# A nanobody against a HicA family toxin

A methionine, flanked by a valine and an isoleucine, lies in a strand of the target, an addiction module toxin of the HicA family. The site around it spans strands, loops and a helical stretch. All structures here are modeled, so every effect on binding is a prediction rather than a measurement.

Target sequence: MTRQQEILKKLRKAARSAGYTFEFSRSGGNHDIYDLDGVMIVVPRHRDINELTAVSIYKAAETKLGEKWWK

Starting nanobody sequence: QVQLQESGGGLVQAGGSLRLSCAASGGTDVLLAMGWFRQAPGKEREFVAASVLFDGSTYYADSVRGRFTISRDNAKNTVYLEMNSLKPEDTAVYYCAAANAMPRDKFLESFYNFWGQGTQVTVSS

Backbone model:
Amino acid sequence: MTRQQEILKKLRKAARSAGYTFEFSRSGGNHDIYDLDGVMIVVPRHRDINELTAVSIYKAAETKLGEKWWK
Amino acid sequence: QVQLQESGGGLVQAGGSLRLSCAASGGTDVLLAMGWFRQAPGKEREFVAASVLFDGSTYYADSVRGRFTISRDNAKNTVYLEMNSLKPEDTAVYYCAAANAMPRDKFLESFYNFWGQGTQVTVSS
């Protein structure tokens, strides 16, 4: 399990390092939508997120942050 | 892990109609969009239609616009493709696909990372 706040912290830090914006866009049902410099990414609204879901979120950001950026 | 299950394929005569369904399960809370692609024998897979799950926006390939309709069941993470006025060139394996990211202003099929196994649609003349 990975904390949602850790996922958001990694995304925000990597975006800053790459010179990209990372901003909350809007809420839906059980998830929030973030705008990573023009690419929309869903982040589930849960305190703890399973490992496969966390990796899916990181992979969604690869087009901006690079292949396997979270490793 | 997201799993996609298609249903509703089959044989239909030209001019006829068919309805495909795709149900998503597992890890679906990361999905932004669900849609349909198709691949005819000897051709590359091509985009057919997509629905953005959080706002209901829809997108269609030019070859199917006006004939196909994508819709969604809000409660079930299920999308449907209603195919009307079918033509022999619509014959293909139809794949359900889901995306967990997309550009704010554009549809890009490269963002579809989850795929079903496909369902055959055959349109006879």

Residues are numbered sequentially along each chain, not by an antibody scheme. Replacements are always in the binder, and each variant is built on the running best and compared with it. The starting design has no reliable modeled pose on the target.

## The three binding loops

The first variant combines Val30→Asp in CDR1, Phe54→Leu in CDR2 and Phe111→Asp in CDR3, none of which has known contacts. Computed binding goes down. The pose stays uncertain, and the cost cannot be assigned to any one replacement.

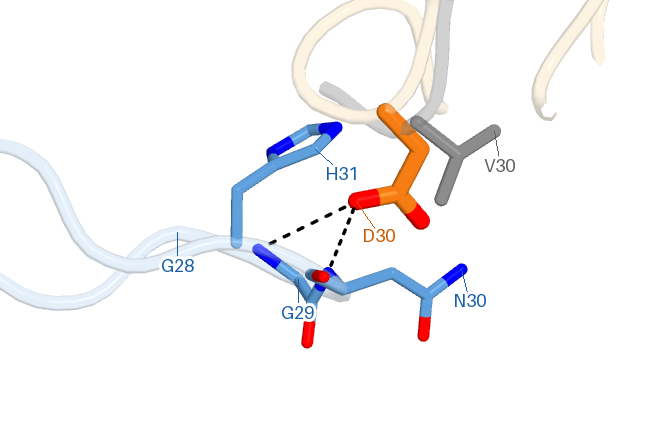
Val30→Asp near target Gly28 to His31, with the old binder laid onto the new pose; the old side chain is gray, the new one orange and the target's residues blue. These views use one predicted model apiece and draw its polar contacts as dashes; the discussion ignores those that don't recur across predictions.

Asp55→Thr removes a negative charge from CDR2, at a position with no established partner. Computed binding stays about level, and the starting design is kept. With neither version placed reliably, this says little about the charge.

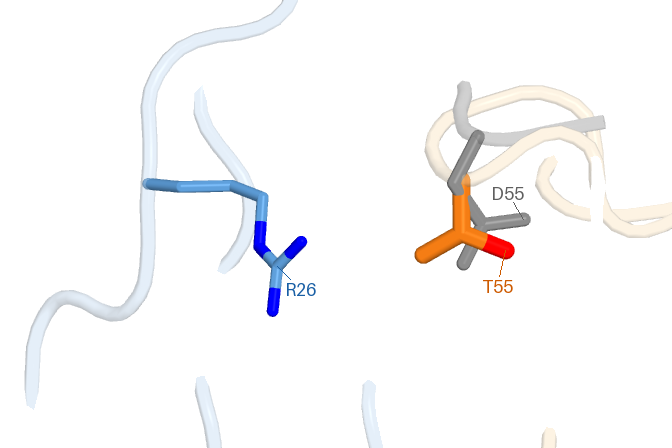
Asp55→Thr beside target Arg26.

Asn100→Phe and Arg104→Glu add an aromatic ring to CDR3 and reverse a charge. Neither old residue has a defined contact. For this pair, computed binding goes down, and no dependable pose emerges to explain why.

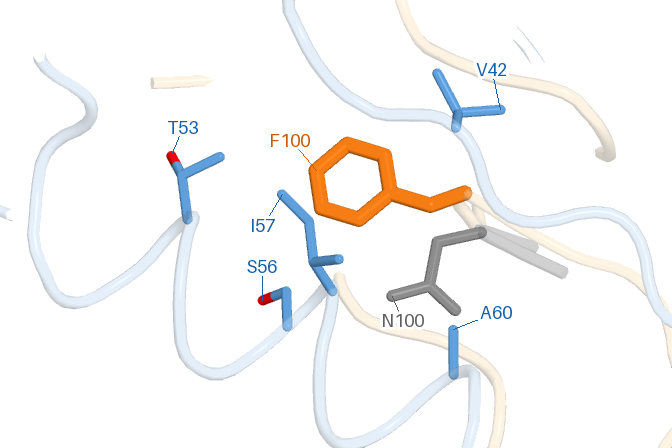
Asn100→Phe with target Val42, Thr53, Ser56, Ile57 and Ala60.

Phe54→Gly and Phe111→Asn remove aromatic rings from CDR2 and CDR3, their partners still unknown. Again computed binding goes down. Lost hydrophobic surface is a possible cause, though the unsettled pose cannot confirm it.

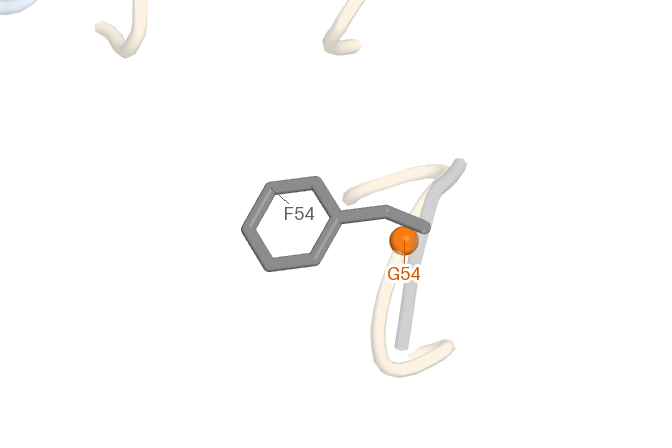
Phe54→Gly, with the old binder laid onto the new pose and no target residue close enough to draw.

## CDR1, CDR3 and the target helix

Val30→Tyr, Leu31→Ala and Asn100→Gly enlarge one side chain and trim two others, all without assigned contacts. Together they send computed binding down. The binder still has no convincing placement, and the starting design remains the running best.

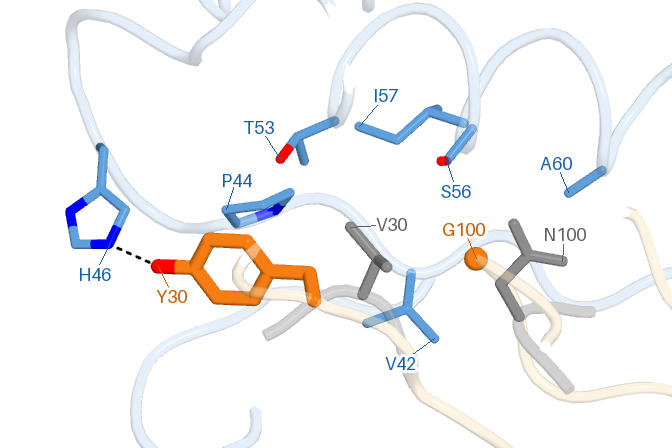
Val30→Tyr and Asn100→Gly with target Val42, Pro44, His46, Thr53, Ser56 and Ala60.

Asn100→Arg puts a long, positive side chain in place of a short amide with no known partner. Computed binding goes up, and this variant becomes the running best. A credible pose now appears, with Arg100 resting against Lys59 and Ala60 of the target helix. Since arginine and lysine carry like charges, the benefit probably comes from the long side chain lying along the helix, despite some repulsion.

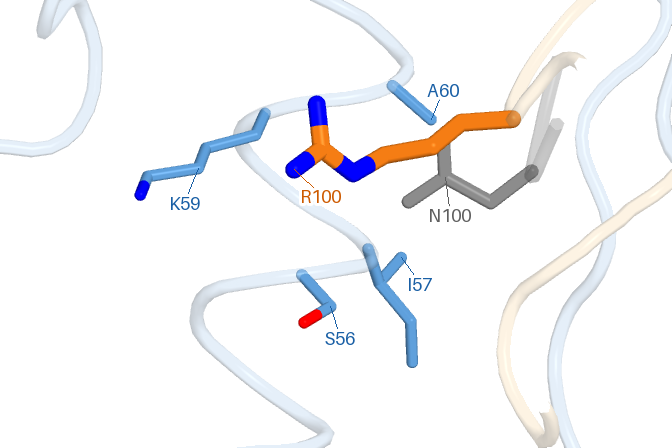
Asn100→Arg with target Ser56, Ile57, Lys59 and Ala60.

The next variant carries Val30→Ala, Arg100→Asn and Asp105→Asn. In the running best, Val30 touches target Ser56, Arg100 lies on Lys59 and Ala60, and Asp105 has no lasting partner. Computed binding goes down sharply, and the pose becomes uncertain. Undoing the arginine is a likely contributor, but the other replacements may share the cost.

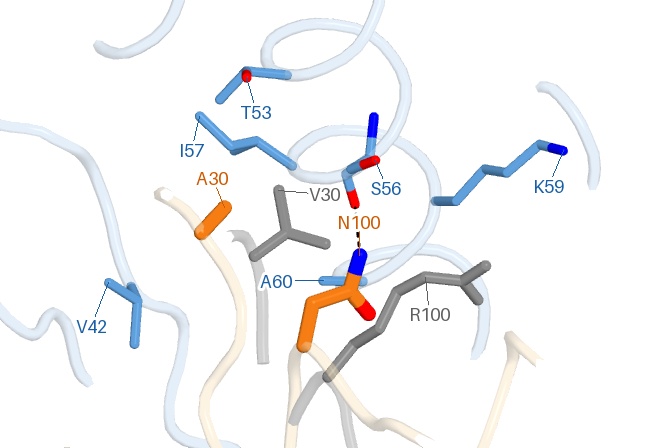
Arg100→Asn and Val30→Ala with target Val42, Thr53, Ser56, Lys59 and Ala60.

## Around target His31 and Arg26

Phe54→Trp enlarges the CDR2 ring that sits against target His31 and Val42. Here computed binding goes down. The tryptophan lies instead against target Arg26, Ile33 and Met40, while binder Arg100 gains contact with Ser56 and binder Arg104 with Met40. These additions apparently do not make up for leaving the phenylalanine's seat.

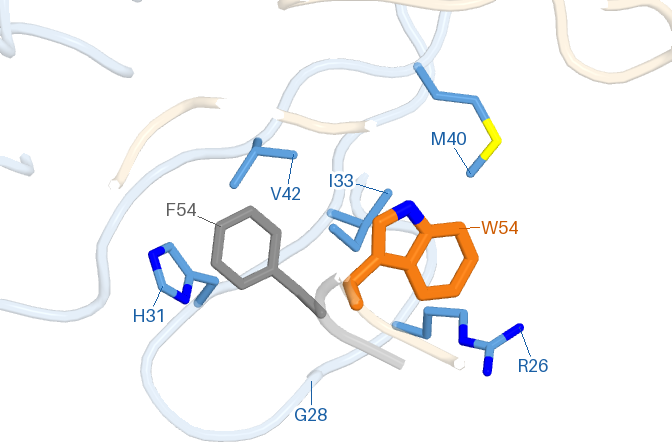
Phe54→Trp with target Arg26, Gly28, His31, Ile33, Met40 and Val42.

Asp29→Thr changes a CDR1 residue that only grazes target His31. The result is a steep drop in computed binding, with no reliable pose. So faint a contact does not explain so large an effect.

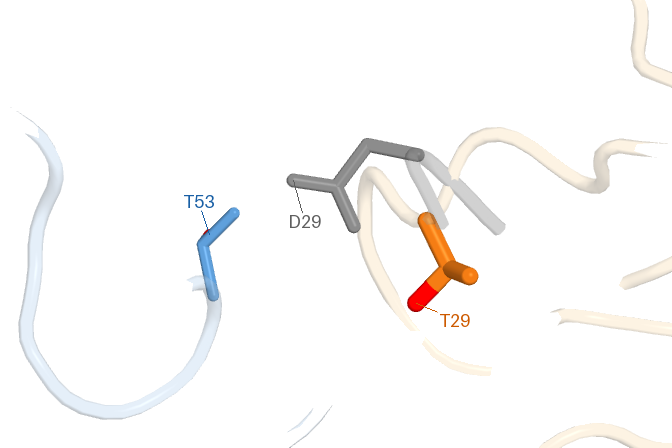
Asp29→Thr near target Thr53, with the variant laid onto the earlier design's pose.

Val30→Asp, Asp55→His and Arg100→Asn are tried together. Val30 meets target Ser56, Asp55 forms a salt bridge with target Arg26, and Arg100 covers Lys59 and Ala60. Computed binding goes far down, and the binder loses its defined position. Giving up an ion pair and helix packing at once could account for this, though their shares cannot be separated.

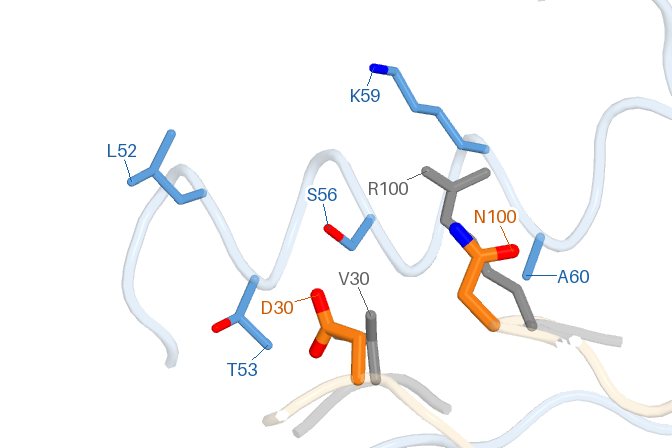
Arg100→Asn and Val30→Asp with target Leu52, Thr53, Ser56, Lys59 and Ala60, the variant laid onto the earlier design's pose.

Phe54→Asn swaps the ring on target His31 and Val42 for a small polar group. Down goes computed binding, by a wide margin, and no trustworthy pose remains. An amide probably cannot cover this patch as a broad aromatic face does.

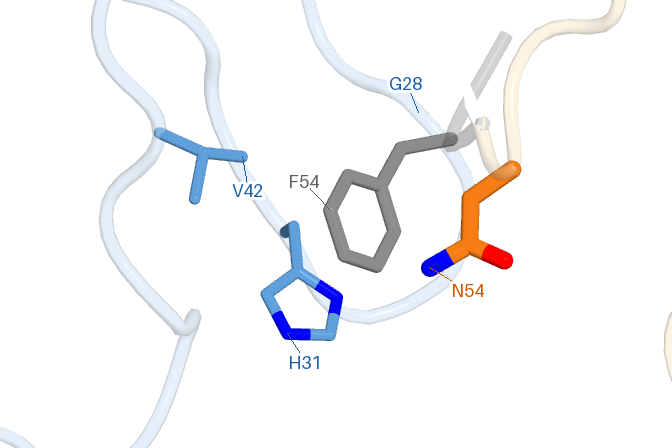
Phe54→Asn with target Gly28, His31 and Val42, the variant laid onto the earlier design's pose.

## The target strands and their edges

Arg104→Leu and Phe111→Gln both alter CDR3. Arg104 makes a salt bridge with target Asp35 and a backbone-to-backbone hydrogen bond with Gly38, while Phe111 nestles against target Val39 and Thr63. Computed binding goes down heavily, leaving the pose unresolved. Leucine cannot pair with aspartate and glutamine offers little hydrophobic surface, so either loss may matter.

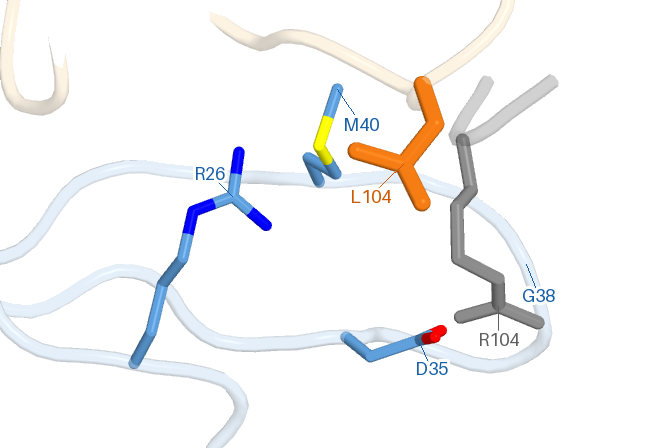
Arg104→Leu with target Arg26, Asp35, Gly38 and Met40, the variant laid onto the earlier design's pose.

Phe54→Trp returns, now with Asn113→Asp in CDR3. Phe54 contacts target His31 and Val42, and Asn113 has no persistent contact. This time computed binding goes up, and both replacements enter the running best. Trp54 keeps His31 and Val42 and also reaches target Gly28. Binder Arg104 settles against Gly38 and Met40, and the charge of Arg100 is no longer close to target Lys59.

Because the tryptophan alone lowered computed binding, Asp113 makes the difference in this pairing. It has no steady target contact either, so it may act indirectly, through loop shape or overall charge.

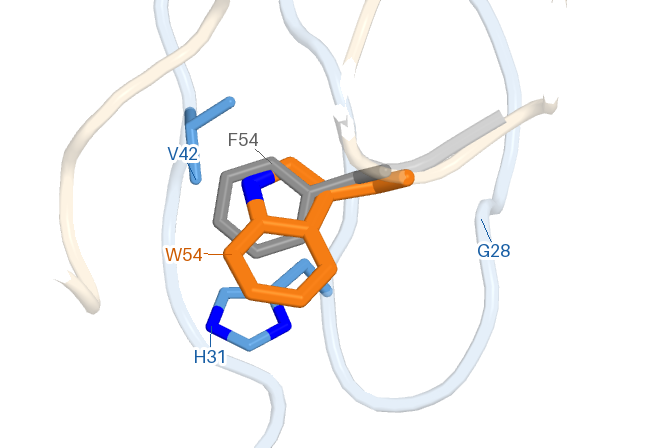
Phe54→Trp with target Gly28, His31 and Val42.

Val30→Tyr, Arg104→Tyr and Phe111→Leu come next. Val30 touches target Ser56, Arg104 engages Asp35, Gly38 and Met40, and Phe111 rests on Val39 and Thr63. A large fall in computed binding follows, with no dependable pose. Tyrosine lacks the charge for the Asp35 salt bridge and leucine is smaller than the ring it replaces, but added bulk at position 30 could also contribute.

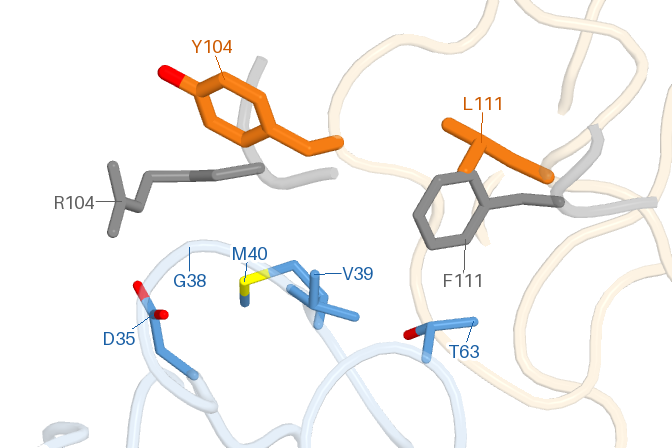
Arg104→Tyr and Phe111→Leu with target Asp35, Gly38, Val39, Met40 and Thr63, the variant laid onto the earlier design's pose.

## CDR3 and CDR1 beside the helix and strands

Asp105→Asn neutralizes a CDR3 residue that makes no sustained contact with the target, while barely altering its shape. Computed binding goes down markedly. Asn105 finds no steady partner either, so contacts offer no explanation. The charge may help organize the loop next to binder Arg104.

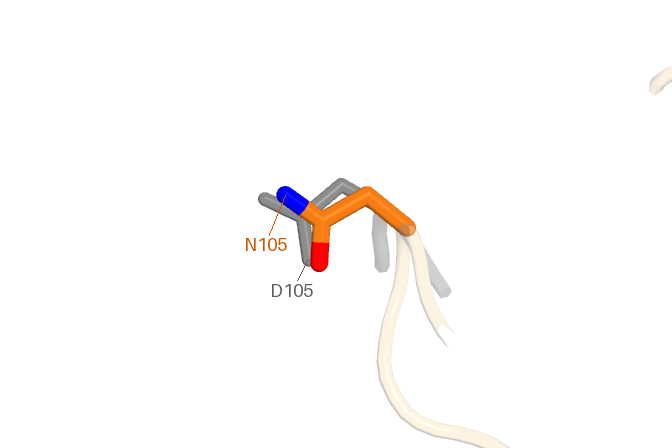
Asp105→Asn, with no target residue close enough to draw.

Ala101→Leu lengthens a CDR3 side chain that sits against target Ala60. With this one replacement, computed binding goes far down and the pose is no longer secure. Two alanines allow a close approach, and leucine probably needs more room than this spot provides.

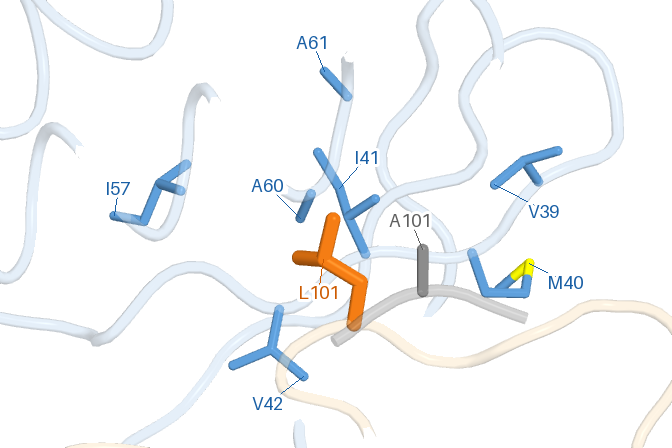
Ala101→Leu with target Val39 to Val42, Ile57, Ala60 and Ala61, the variant laid onto the earlier design's pose.

Asp29→Thr is combined with Leu31→Ile and Tyr112→Val. In the running best, Asp29 lies against target His31 and hydrogen-bonds to it, including through the backbone. Binder Leu31 brushes target Val42, and Tyr112 has no regular partner. Computed binding goes up, and all three replacements are carried forward.

Thr29 now meets target Ser56, while Ile31 still only skims Val42. Binder Thr28 gains a backbone hydrogen bond to target Thr53. Binder Val30 trades its packing on Ser56 for a backbone hydrogen bond to it and packs against Val42, while Arg104 loses its packing on Gly38 and Met40. CDR1 appears to have reseated along the helix, which may explain the gain. No single replacement earns the credit, and Asp29→Thr alone was strongly unfavorable in an earlier background.

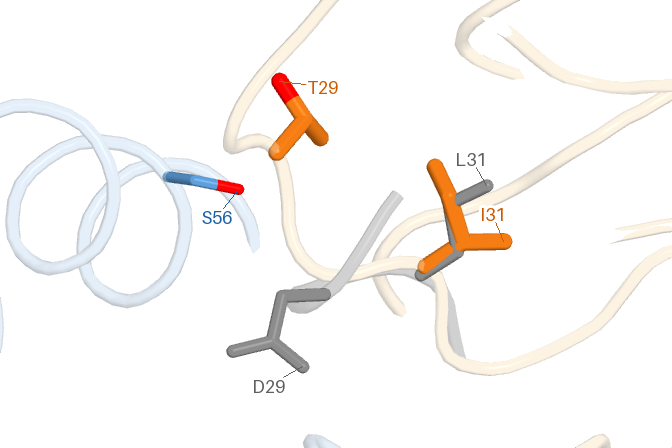
Asp29→Thr and Leu31→Ile with target Ser56, the old binder laid onto the new pose.

Arg104→Gly and Phe111→Ile act on the residue that bonds with target Asp35 and Gly38 and on the ring that covers Val39 and Thr63. Computed binding goes down steeply, and the pose is again in doubt. Glycine removes the salt bridge and may loosen the loop, while isoleucine lacks the flat face of phenylalanine. Their separate effects are unknown.

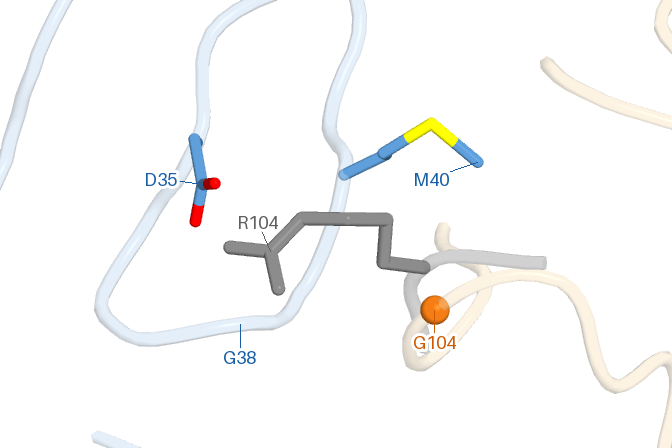
Arg104→Gly with target Asp35, Gly38 and Met40.

## The whole interface

The best design overall carries Asp29→Thr, Leu31→Ile, Phe54→Trp, Asn100→Arg, Tyr112→Val and Asn113→Asp. Its computed binding is far above that of the start, and its interface is modeled with confidence.

Final nanobody sequence: QVQLQESGGGLVQAGGSLRLSCAASGGTTVILAMGWFRQAPGKEREFVAASVLWDGSTYYADSVRGRFTISRDNAKNTVYLEMNSLKPEDTAVYYCAAARAMPRDKFLESFVDFWGQGTQVTVSS

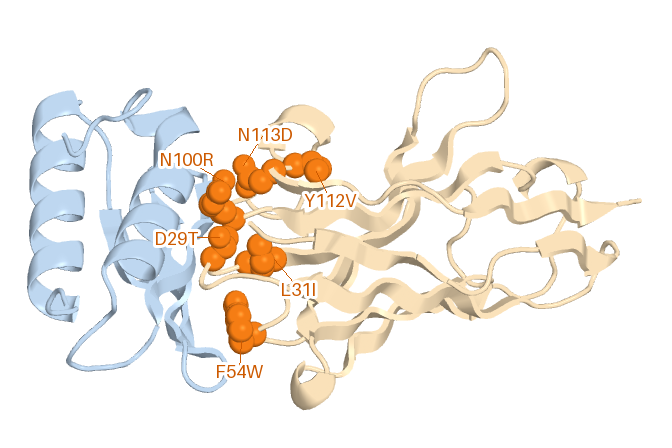
The final complex, with the target pale blue, the binder pale orange and side chains that differ from the start as orange spheres.

The predictions favor a binder that covers the target's hydrophobic strand and the neighboring helix together. At the center, binder Met102 packs against target Met40 and pairs with its backbone, Leu32 covers Met40 and Val42, and Val30 covers Val42 and Pro44. Positions 102 and 32 were never varied, so their roles rest on the model alone.

Along the helix, the predictions favor a long arginine at binder position 100, even though it ends up near the like charge of target Lys59, and a small alanine at 101 against Ala60. CDR1 adds backbone hydrogen bonds to target Thr53 and Ser56. Binder position 54 favors an aromatic ring on target His31 and Val42, with tryptophan preferred only in the company of Asp113.

At the edges, binder Asp55 pairs with target Arg26, binder Arg104 pairs with target Asp35, and binder Phe111 covers Val39 and Thr63. These are worth keeping, although their support comes from modeled contacts and combined replacements. The predictions argue against a small polar residue at binder position 54, extra bulk at 101, and neutralizing Asp105, which matters despite having no steady contact with the target.